# Reviewing an antibody Fv against a DUF1876 protein

The target was a DUF1876 domain-containing protein from Actinomycetota, possibly just one domain of it: MHSHPVWRLEVVFTEDDRTTRADVMLDIGEHHHHGWGRAKRDPDDLDMPVVGQEIAAARALIRLAHQLLGAAESEIEEIERQAVHIHE

The starting binder was an antibody Fv: VH: QVQLQESGGGLVQPRGSLKLSCAASGFTFSWYDMNWVRQAPGKGLEWVARIDDKNNEYATYYADSVRDRFTISRDDSQSMLYLQMNNLKTEDTGIYYCVRELDSDEQVYWGQGTTLTVSS VL: DIQLTQSPSSLAVSAGEKVTMNCKSSQNLSPTPFGKFQLAWYRQKPGQSPKLLIYWASNRASGVPDRFTGSGSGTDFTLTISSVQAEDLAVYYCKQNGDKWTFGGGTKLEIK

Structure prediction before any mutation:
């Protein structure tokens, strides 16, 4: 039996008549990462509420991923003493 | 290392125009929201404008004091942030900081500032 | 729009003394869905750009000494310096992270 490190994220939605907002939180030790995204609600798209949540969540998750990549770049630069860029 | 370098400040007469620039390096510019914050001589900090990253469709936000006079923009291919300032007033005088941000204050980085003086 | 009012506007203390300064919001700051108030404290030393001290109302930024403590919720937030050092001479600003950022007017700290 092998153990694996596990990270857990929560995505929370806040909705009103005009927008869907997603907030995501990830804590790794002392590091705190928070991303958010939103999607506008088109009055003509009243039958597709799940699409707004998918778009908002994707935007929040992308912004969180950019925070993780930025932290990794800074840590590698510190070790190797040269600039690095990690592609998405 | 993260660097933000503002430029384009100077002396301008009231009702004049000026465009500020901010050159970014040491990080992937396109991933971040960008802000302008100003500080009048001997006074406090005042947020001016924000432009979101591509994922939020480059949405723009302005302080009421500058709305309709200032335009924030960015060029991700050149890692540049801009502030076009029109119809300048003496109360716009101050140091203008380019400020990087991504959803939390821990992601905030301040430039060194460029000075604008609006004077007859 | 949200206004932040800081008090006192200035104060002078001796090194080693405890300092408390306040930031009051014109509206209740809504926490994130995770219960975090997006209220930060920045320090600006003479001739320098602002530097983050506290985020999420009470979280100390990396490299900030333990003598700096943030607290509060809702409309009332506090920055405390438990034992002031000479290098703490600065103006301190609170900031909130709504759709539009708002800064307080600042508290100037002088060391006698």
């Amino acid at each position: 039996m092998h153990s694996h490190p596990v990270w857990r994220l929560e995505v929370v939605f806040t909705e009103d008549d005009r927008t869907t907002r997603a907030d995501v939180m990830l804590d790794i030790g002392e590091h705190h990462h928070h991303g958010w995204g939103r999607a506008k609600r088109d009055p003509d798209d009243l039958d597709m509420p799940v699409v707004g949540q998918e778009i908002a969540a994707a935007r929040a998750l992308i912004r969180l991923a950019h925070q993780l990549l930025g932290a990794a770049e800074s840590e590698i630069e510190e070790i190797e003493r040269q600039a690095v860029h990690i592609h998405e | 290392q993260v660097q933000l370098q503002e430029s384009g400040g100077g002396l301008v007469q009231p009702r004049g125009s000026l465009k500020l620039s901010c050159a970014a390096s040491g990080f992937t510019f396109s991933w971040y929201d960008m802000n302008w914050v100003r500080q009048a001589p001997g006074k406090g900090l005042e947020w001016v404008a924000r432009i979101d990253d591509k994922n939020n469709e480059y949405a723009t936000y302005y302080a009421d004091s500058v709305r309709d006079r200032f335009t924030i923009s960015r060029d991700d291919s050149q890692s540049m942030l801009y502030l076009q300032m029109n119809n300048l007033k003496t109360e716009d005088t101050g140091i203008y900081y380019c400020v990087r941000e991504l959803d939390s204050d821990e992601q905030v980085y301040w430039g060194q500032g460029t000075t604008l003086t609006v004077s007859s | 729009d949200i206004q932040l009012t800081q008090s006192p506007s200035s104060l002078a203390v001796s090194a080693g003394e405890k300092v408390t300064m306040n930031c009051k919001s014109s509206q209740n700051l809504s926490p994130t869905p995770f219960g975090k108030f997006q209220l930060a404290w920045y320090r600006q030393k003479p001739g320098q750009s602002p530097k983050l001290l506290i985020y999420w109302a009470s979280n100390r930024a990396s490299g900030v000494p333990d003598r700096f403590t943030g607290s509060g919720s809702g409309t009332d937030f506090t920055l405390t310096i438990s034992s002031v050092q000479a290098e703490d001479l600065a103006v301190y600003y609170c900031k909130q992270n709504g759709d539009k950022w708002t800064f307080g007017g600042g508290t100037k700290l002088e060391i006698k």

The site spanned a helix bearing target R59, I62, R63, H66, Q67 and L69, neighbouring strands including V12, M25 and H32 to R38, and the tail at E88. The heavy chain covered the helix and the strand edge, while the light chain lay over the sheet. Numbering is sequential along each chain, and binder residues are marked heavy-chain or light-chain.

All structures and changes in binding here were computed, and none was measured. The starting design served as the current lead until displaced.

## The helix and the sheet

In round 1, heavy-chain D33L and D53Y with light-chain Y55W were predicted to decrease affinity. Both aspartates had formed salt bridges with target R63. The leucine only grazed that arginine and the tyrosine leaned on H66, while the tryptophan kept the contact with H32. Losing the charge pairing was the likely cost.

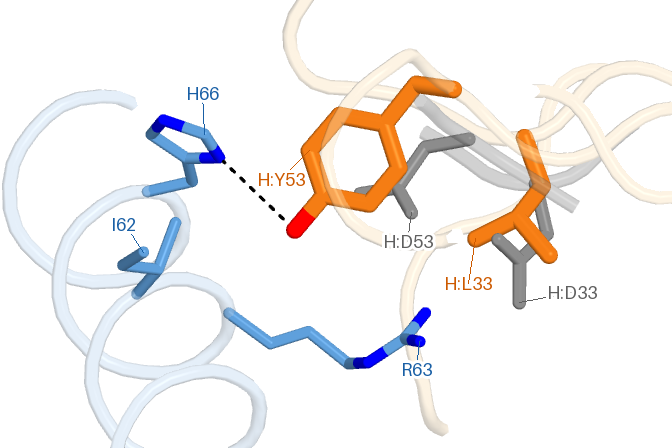
Heavy-chain D53Y and D33L near target I62, R63 and H66, with old side chains gray, new ones orange and target residues blue. Here and below, any dashes link polar atoms that lie close in one sampled model; only those that persist from model to model count as bonds in the text.

Round 2 combined heavy-chain D103S with light-chain F34Y and A57I, and the predicted outcome was little change in affinity. The serine in CDR-H3 gave up target R63 and W36 but hydrogen-bonded to the H34 backbone. The tyrosine left the sheet patch around V12 and M25 for R21 and D23, and the isoleucine made no lasting contact. The lead stayed.

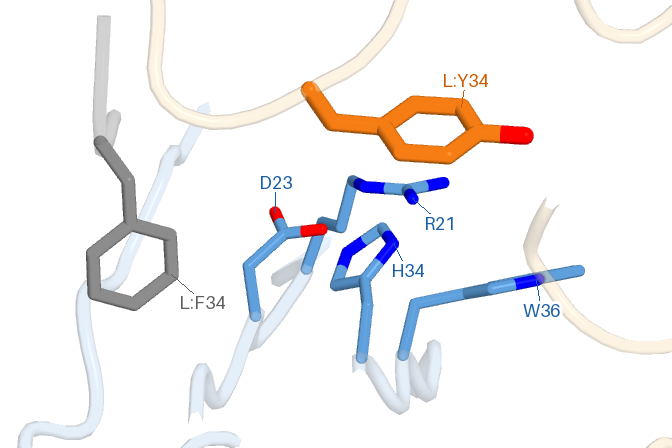
Light-chain F34Y near target R21, D23, H34 and W36, with the old binder laid onto the new pose.

Round 3, heavy-chain L102F with light-chain P33F and N59D, was expected to leave binding about as it was. Heavy-chain F102 still met target Q67, but lost the backbone hydrogen bond to it and the packing on R63. Light-chain F33 kept V12, and light-chain D59 lost the bond to H32. New heavy-chain N56 bonds to the target backbone may have compensated. Nothing was carried forward.

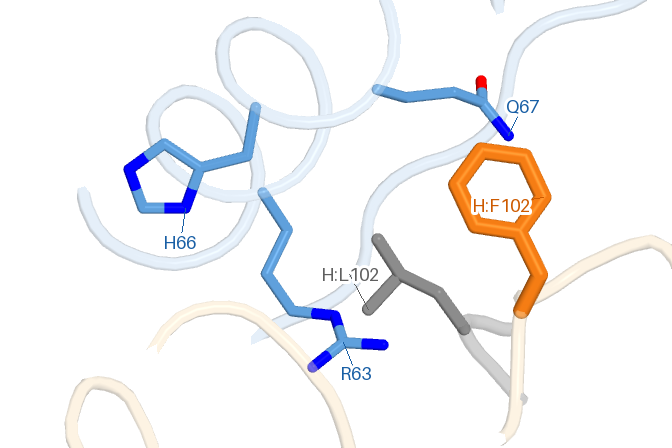
Heavy-chain L102F beside target R63, H66 and Q67.

With round 4's heavy-chain L102E and light-chain F34G and Y55D, the complex was predicted to form less readily. The glutamate hardly reached target Q67, the glycine vacated the V12 and M25 patch, and the aspartate left H32. Each mutation removed nonpolar packing surface, so the blame could not be divided.

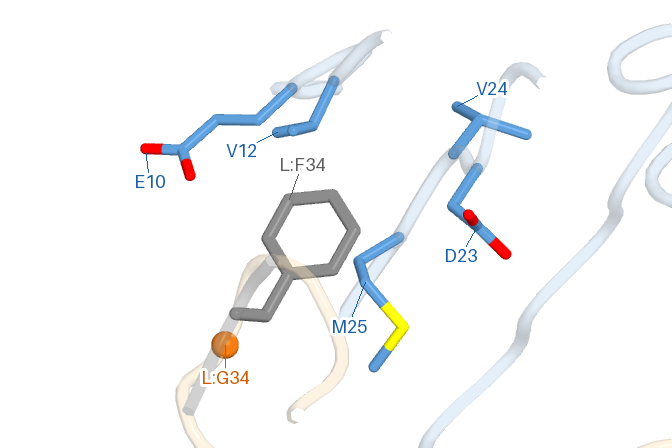
Light-chain F34G over target E10, V12, D23, V24 and M25.

## Around target W36, R38 and R63

Round 5, heavy-chain D52E and N56Q, was predicted to enhance affinity over the current lead. Neither original CDR-H2 residue had engaged the target firmly. The glutamate formed a salt bridge with target R38, while the glutamine bonded to the W36 backbone and packed against W36 and R63. An extra methylene apparently brought each within reach. Both entered the current lead.

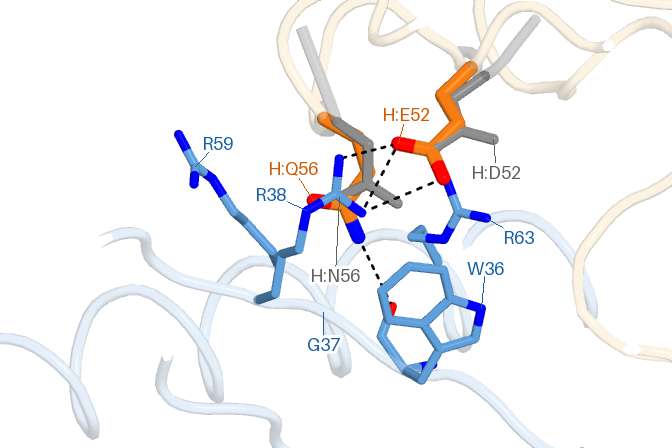
Heavy-chain N56Q and D52E near target W36, G37, R38, R59 and R63.

Round 6 put heavy-chain W31Y, D103F and E106T on the binder, and predicted binding went down. The CDR-H1 tryptophan had hydrogen-bonded to target H66 and covered H66, L69 and E88, whereas tyrosine only rested on H66. The phenylalanine packed on H34 and W36 but could not keep the aspartate's hydrogen bonds or its bridge to R63. The threonine lost only a marginal contact with H32.

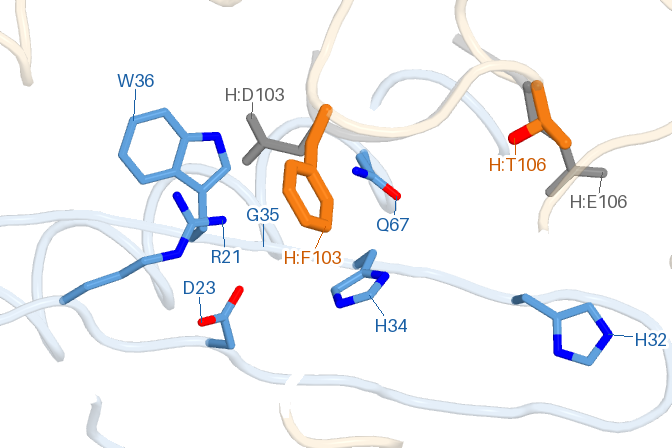
Heavy-chain D103F and E106T with target H32, H34, G35, W36 and Q67 among the residues drawn.

In round 7, heavy-chain T28F, D33Y and L102A were predicted to decrease affinity sharply. The phenylalanine lost a hydrogen bond to target H85, and the tyrosine replaced the R63 salt bridge with packing on W36 and R63. Alanine seemed too short for the helix surface that leucine had covered at R63, H66 and Q67.

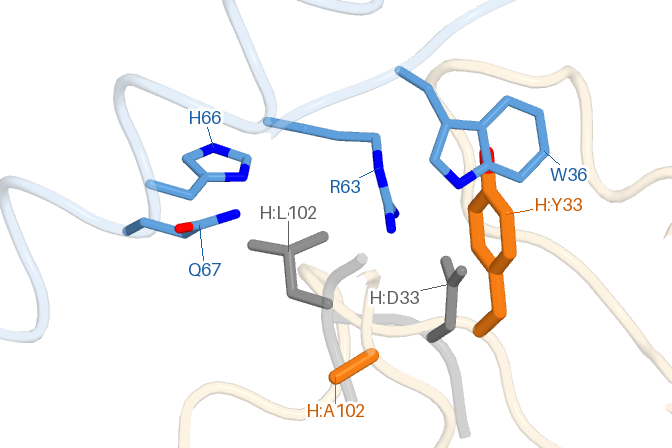
Heavy-chain L102A and D33Y near target W36, R63, H66 and Q67.

For round 8, heavy-chain D33W and Q56E with light-chain F34W, the predicted outcome was a large loss of affinity. The glutamate bridged target R38 and R63, and the light-chain tryptophan kept the sheet patch while bonding to E10. However, heavy-chain W33 packed on W36 instead of pairing with R63, and the pose shifted. Added contacts apparently could not offset that disruption.

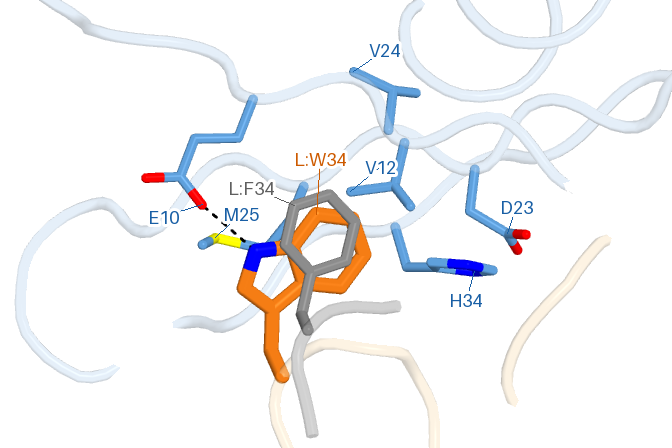
Light-chain F34W over target E10, V12, D23, V24, M25 and H34.

Round 9, heavy-chain D33Y and E57Q with light-chain P33T, was expected to weaken binding greatly. The heavy-chain mutations removed salt bridges to target R63 and R59, and the threonine lost the proline's packing on V12 and D23. Every replacement of heavy-chain D33 had accompanied a predicted loss, suggesting that its charge mattered, though it was never changed alone.

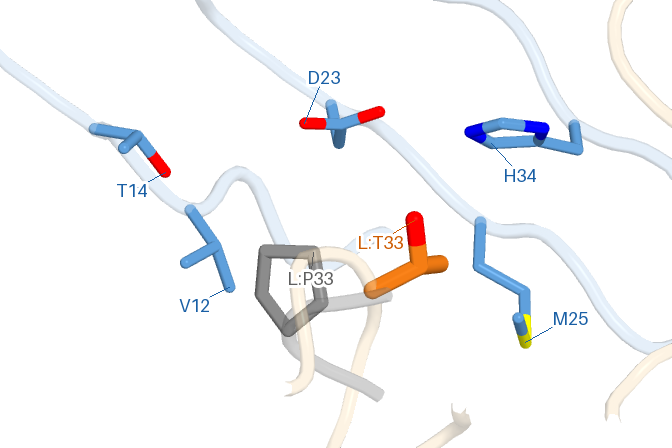
Light-chain P33T near target V12, T14, D23, M25 and H34.

## The sheet patch and the groove by target H66

With round 10's heavy-chain E52D and Q107L and light-chain F34L, the complex was predicted to form less readily. The aspartate still bridged target R38, but heavy-chain L107 lost Q67. Light-chain L34 kept V12 and M25 without reaching E10, D23 or V24. Reduced packing seemed the likelier cause than the shorter acid.

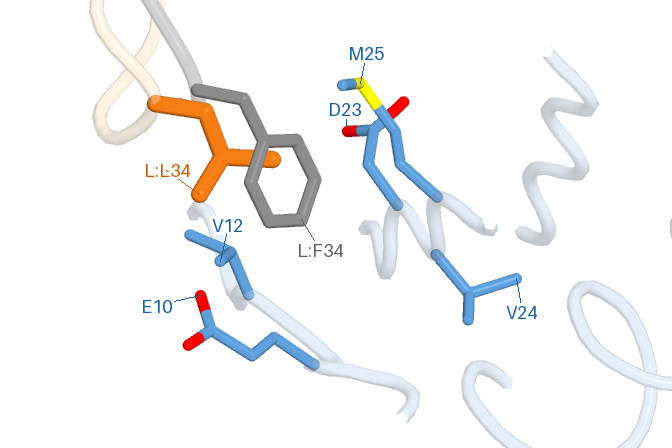
Light-chain F34L over target E10, V12, D23, V24 and M25.

Round 11, heavy-chain W31F, N55F and A59I, was predicted to reduce affinity far below that of the current lead. Heavy-chain F31 touched only target H66 and lacked the indole NH for hydrogen bonding. Heavy-chain F55 preserved packing on R59 and I62 but lost a bond to the R59 backbone, while the isoleucine remained at the fringe of R38. The salt bridge from heavy-chain D103 also disappeared.

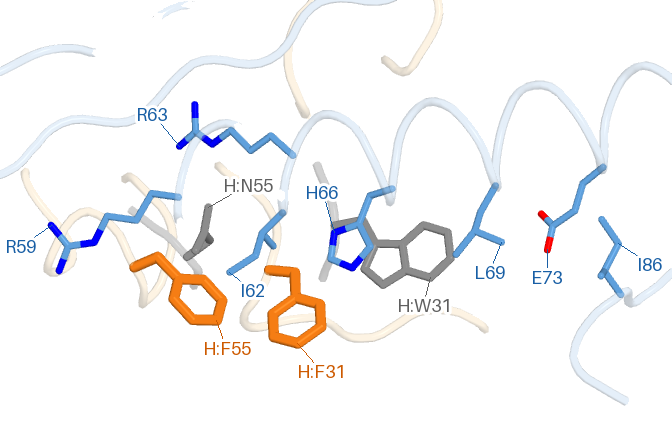
Heavy-chain W31F and N55F near target R59, I62, R63, H66 and L69.

Round 12 put heavy-chain W31L and light-chain Q38H on the binder, and predicted binding fell steeply. Leucine met target H66 without a hydrogen bond and missed L69 and E88. The light-chain position only brushed H34 before and after, which pointed to the missing tryptophan as the main cause.

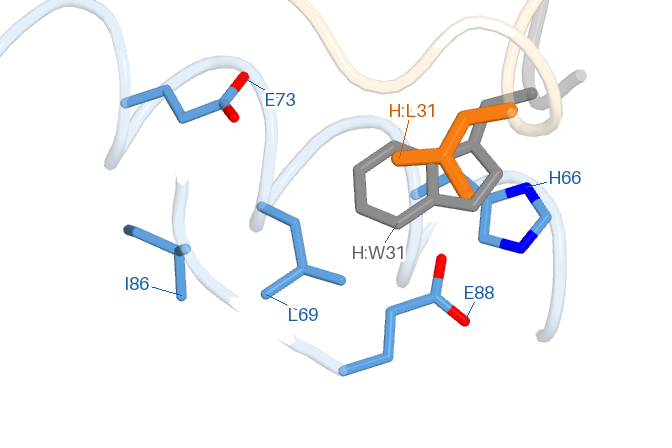
Heavy-chain W31L near target H66, L69, E73, I86 and E88.

In round 13, heavy-chain N55G with light-chain F34L and Y55R was predicted to decrease affinity. Glycine gave up the asparagine's hydrogen bonds to target R59 and its packing on R59 and I62. Leucine again covered less of the sheet than phenylalanine, and the arginine stayed marginal at H32.

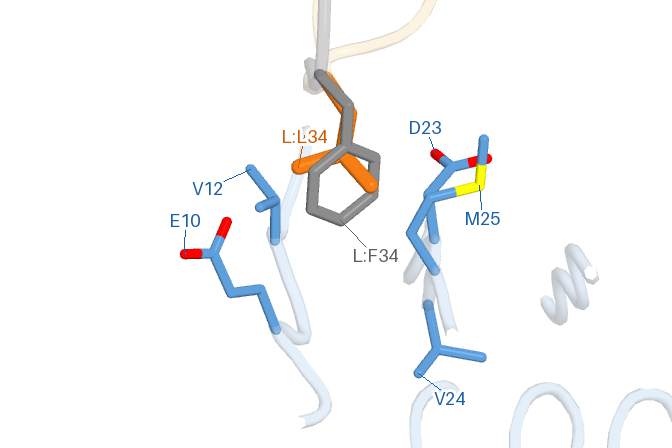
Light-chain F34L against target E10, V12, D23, V24 and M25.

## CDR-H3 and CDR-H1 along the helix

For round 14, heavy-chain D103S and Q107W with light-chain P33D, the predicted outcome was a gain of affinity. The tryptophan extended the packing at target Q67 to G70 and A71, whose small size leaves room for a flat ring. The serine again traded R63 and W36 for the H34 backbone, and the light-chain aspartate made only glancing contacts. Since D103S had appeared in a neutral round, the tryptophan was the likeliest contributor, though it was not isolated. All three joined the current lead.

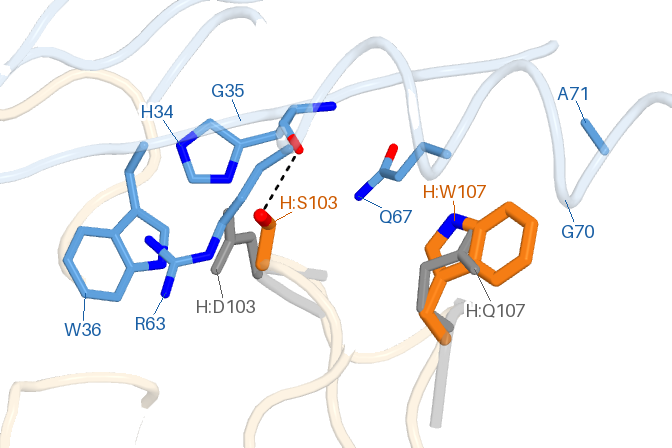
Heavy-chain D103S and Q107W near target H34, W36, R63, Q67, G70 and A71.

Round 15, heavy-chain W31Q and N55E with light-chain D33H, was expected to weaken binding greatly. Glutamine touched target H66 but lost L69 and the hydrogen bonds to H66 and E88. The glutamate kept I62 yet held R59 less fully, and formed no salt bridge. The histidine picked up V12, evidently too little to compensate.

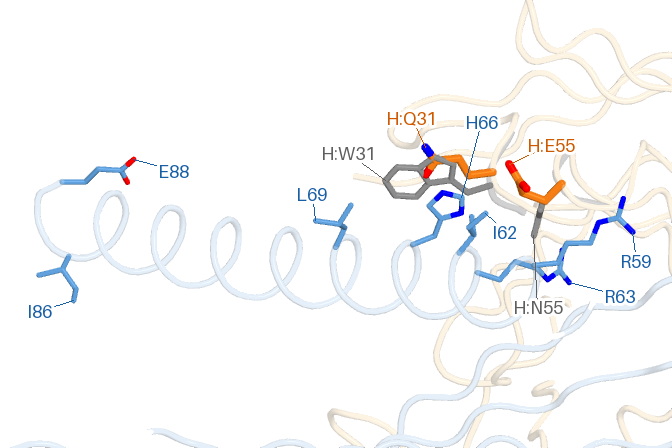
Heavy-chain W31Q and N55E near target R59, I62, H66, L69 and E88.

With round 16's heavy-chain W31Q and light-chain D99Q, the complex was predicted to form far less readily. This time heavy-chain Q31 bonded to target E88, but still lacked the packing on L69 and E88 and the bond to H66. Light-chain D99 had only skirted R38, as did its replacement. A hydrogen-bond donor apparently could not stand in for the broad indole ring.

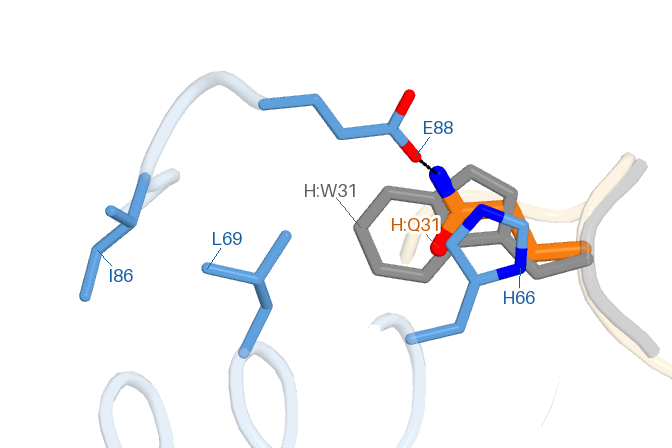
Heavy-chain W31Q near target H66, L69, I86 and E88.

## The strand from target H32 to R38

Round 17, heavy-chain E52V and E106T with light-chain N59R, was predicted to reduce affinity relative to the current lead. Valine kept the packing on target W36 but lost the R38 salt bridge. The threonine drew away from H32, while the arginine packed against and bonded to it. Removing an acid beside R38 was a plausible cost.

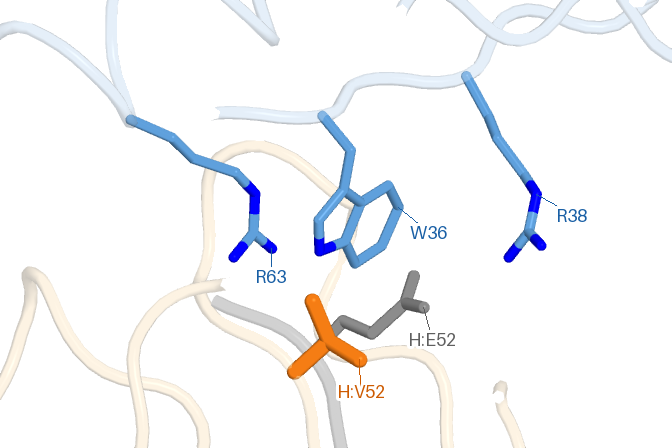
Heavy-chain E52V beside target W36, R38 and R63.

Round 18 put heavy-chain E52D and E106P and light-chain W56N on the binder, and predicted binding went up. The aspartate kept target W36 and, unlike valine, a negative charge, although the R38 bridge was lost. The proline made no steady contact, and the asparagine surrendered packing on M25, H32 and H34. Heavy-chain S104 gained a hydrogen bond to Q67, perhaps because proline reshaped CDR-H3, but the contacts did not fully explain the gain. All three were kept.

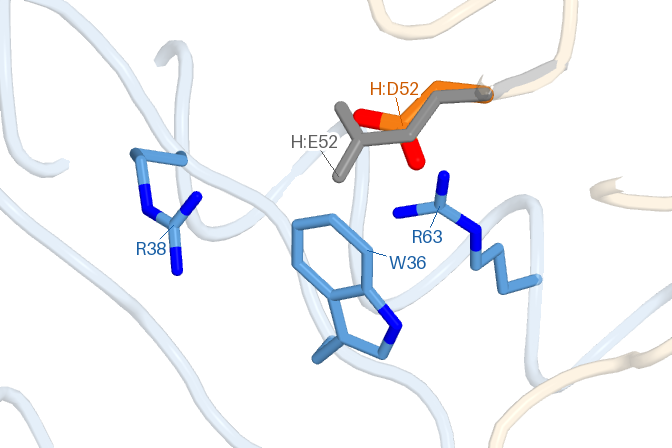
Heavy-chain E52D beside target W36, R38 and R63.

## What the target wanted

The round 18 design was the best overall, with a confidently modelled interface and predicted binding far better than the start. It carried heavy-chain N56Q, D103S, E106P and Q107W and light-chain P33D and W56N, with heavy-chain D52 restored: VH: QVQLQESGGGLVQPRGSLKLSCAASGFTFSWYDMNWVRQAPGKGLEWVARIDDKNQEYATYYADSVRDRFTISRDDSQSMLYLQMNNLKTEDTGIYYCVRELSSDPWVYWGQGTTLTVSS VL: DIQLTQSPSSLAVSAGEKVTMNCKSSQNLSPTDFGKFQLAWYRQKPGQSPKLLIYNASNRASGVPDRFTGSGSGTDFTLTISSVQAEDLAVYYCKQNGDKWTFGGGTKLEIK

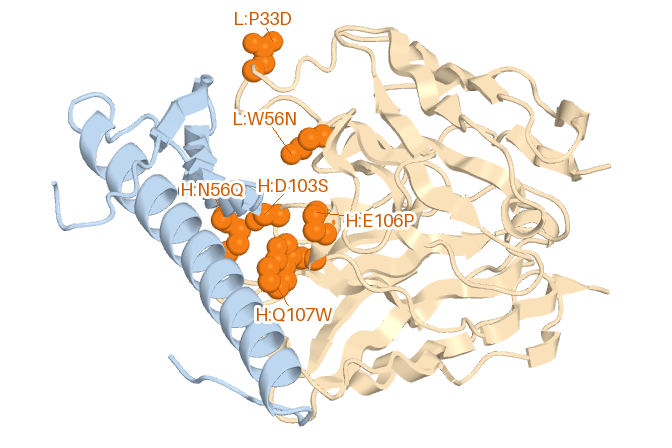
The whole final complex, with the target pale blue, the binder pale orange and side chains that differ from the start as orange spheres.

The predictions favored acids facing the target's arginines: heavy-chain D33 and D53 at R63, heavy-chain E57 at R59, and either acid at heavy-chain position 52 near R38, which light-chain D99 bridged in the best design.

Along the helix they favored heavy-chain W31 across H66, L69 and E88, heavy-chain W107 over Q67, G70 and A71, and a sizeable nonpolar residue such as heavy-chain L102 between them. Neutral polar side chains suited the exposed backbone, with heavy-chain N55 at R59, Q56 at W36 to R38 and S103 at H34. On the sheet, the preference was for light-chain F34 by M25, while light-chain W56 appeared dispensable.

Most mutations came in groups, so these assignments remained inferences. The changes that the predictions most consistently disfavored were replacing heavy-chain W31, even with another aromatic, trading heavy-chain D33 for hydrophobic bulk, and shrinking light-chain F34.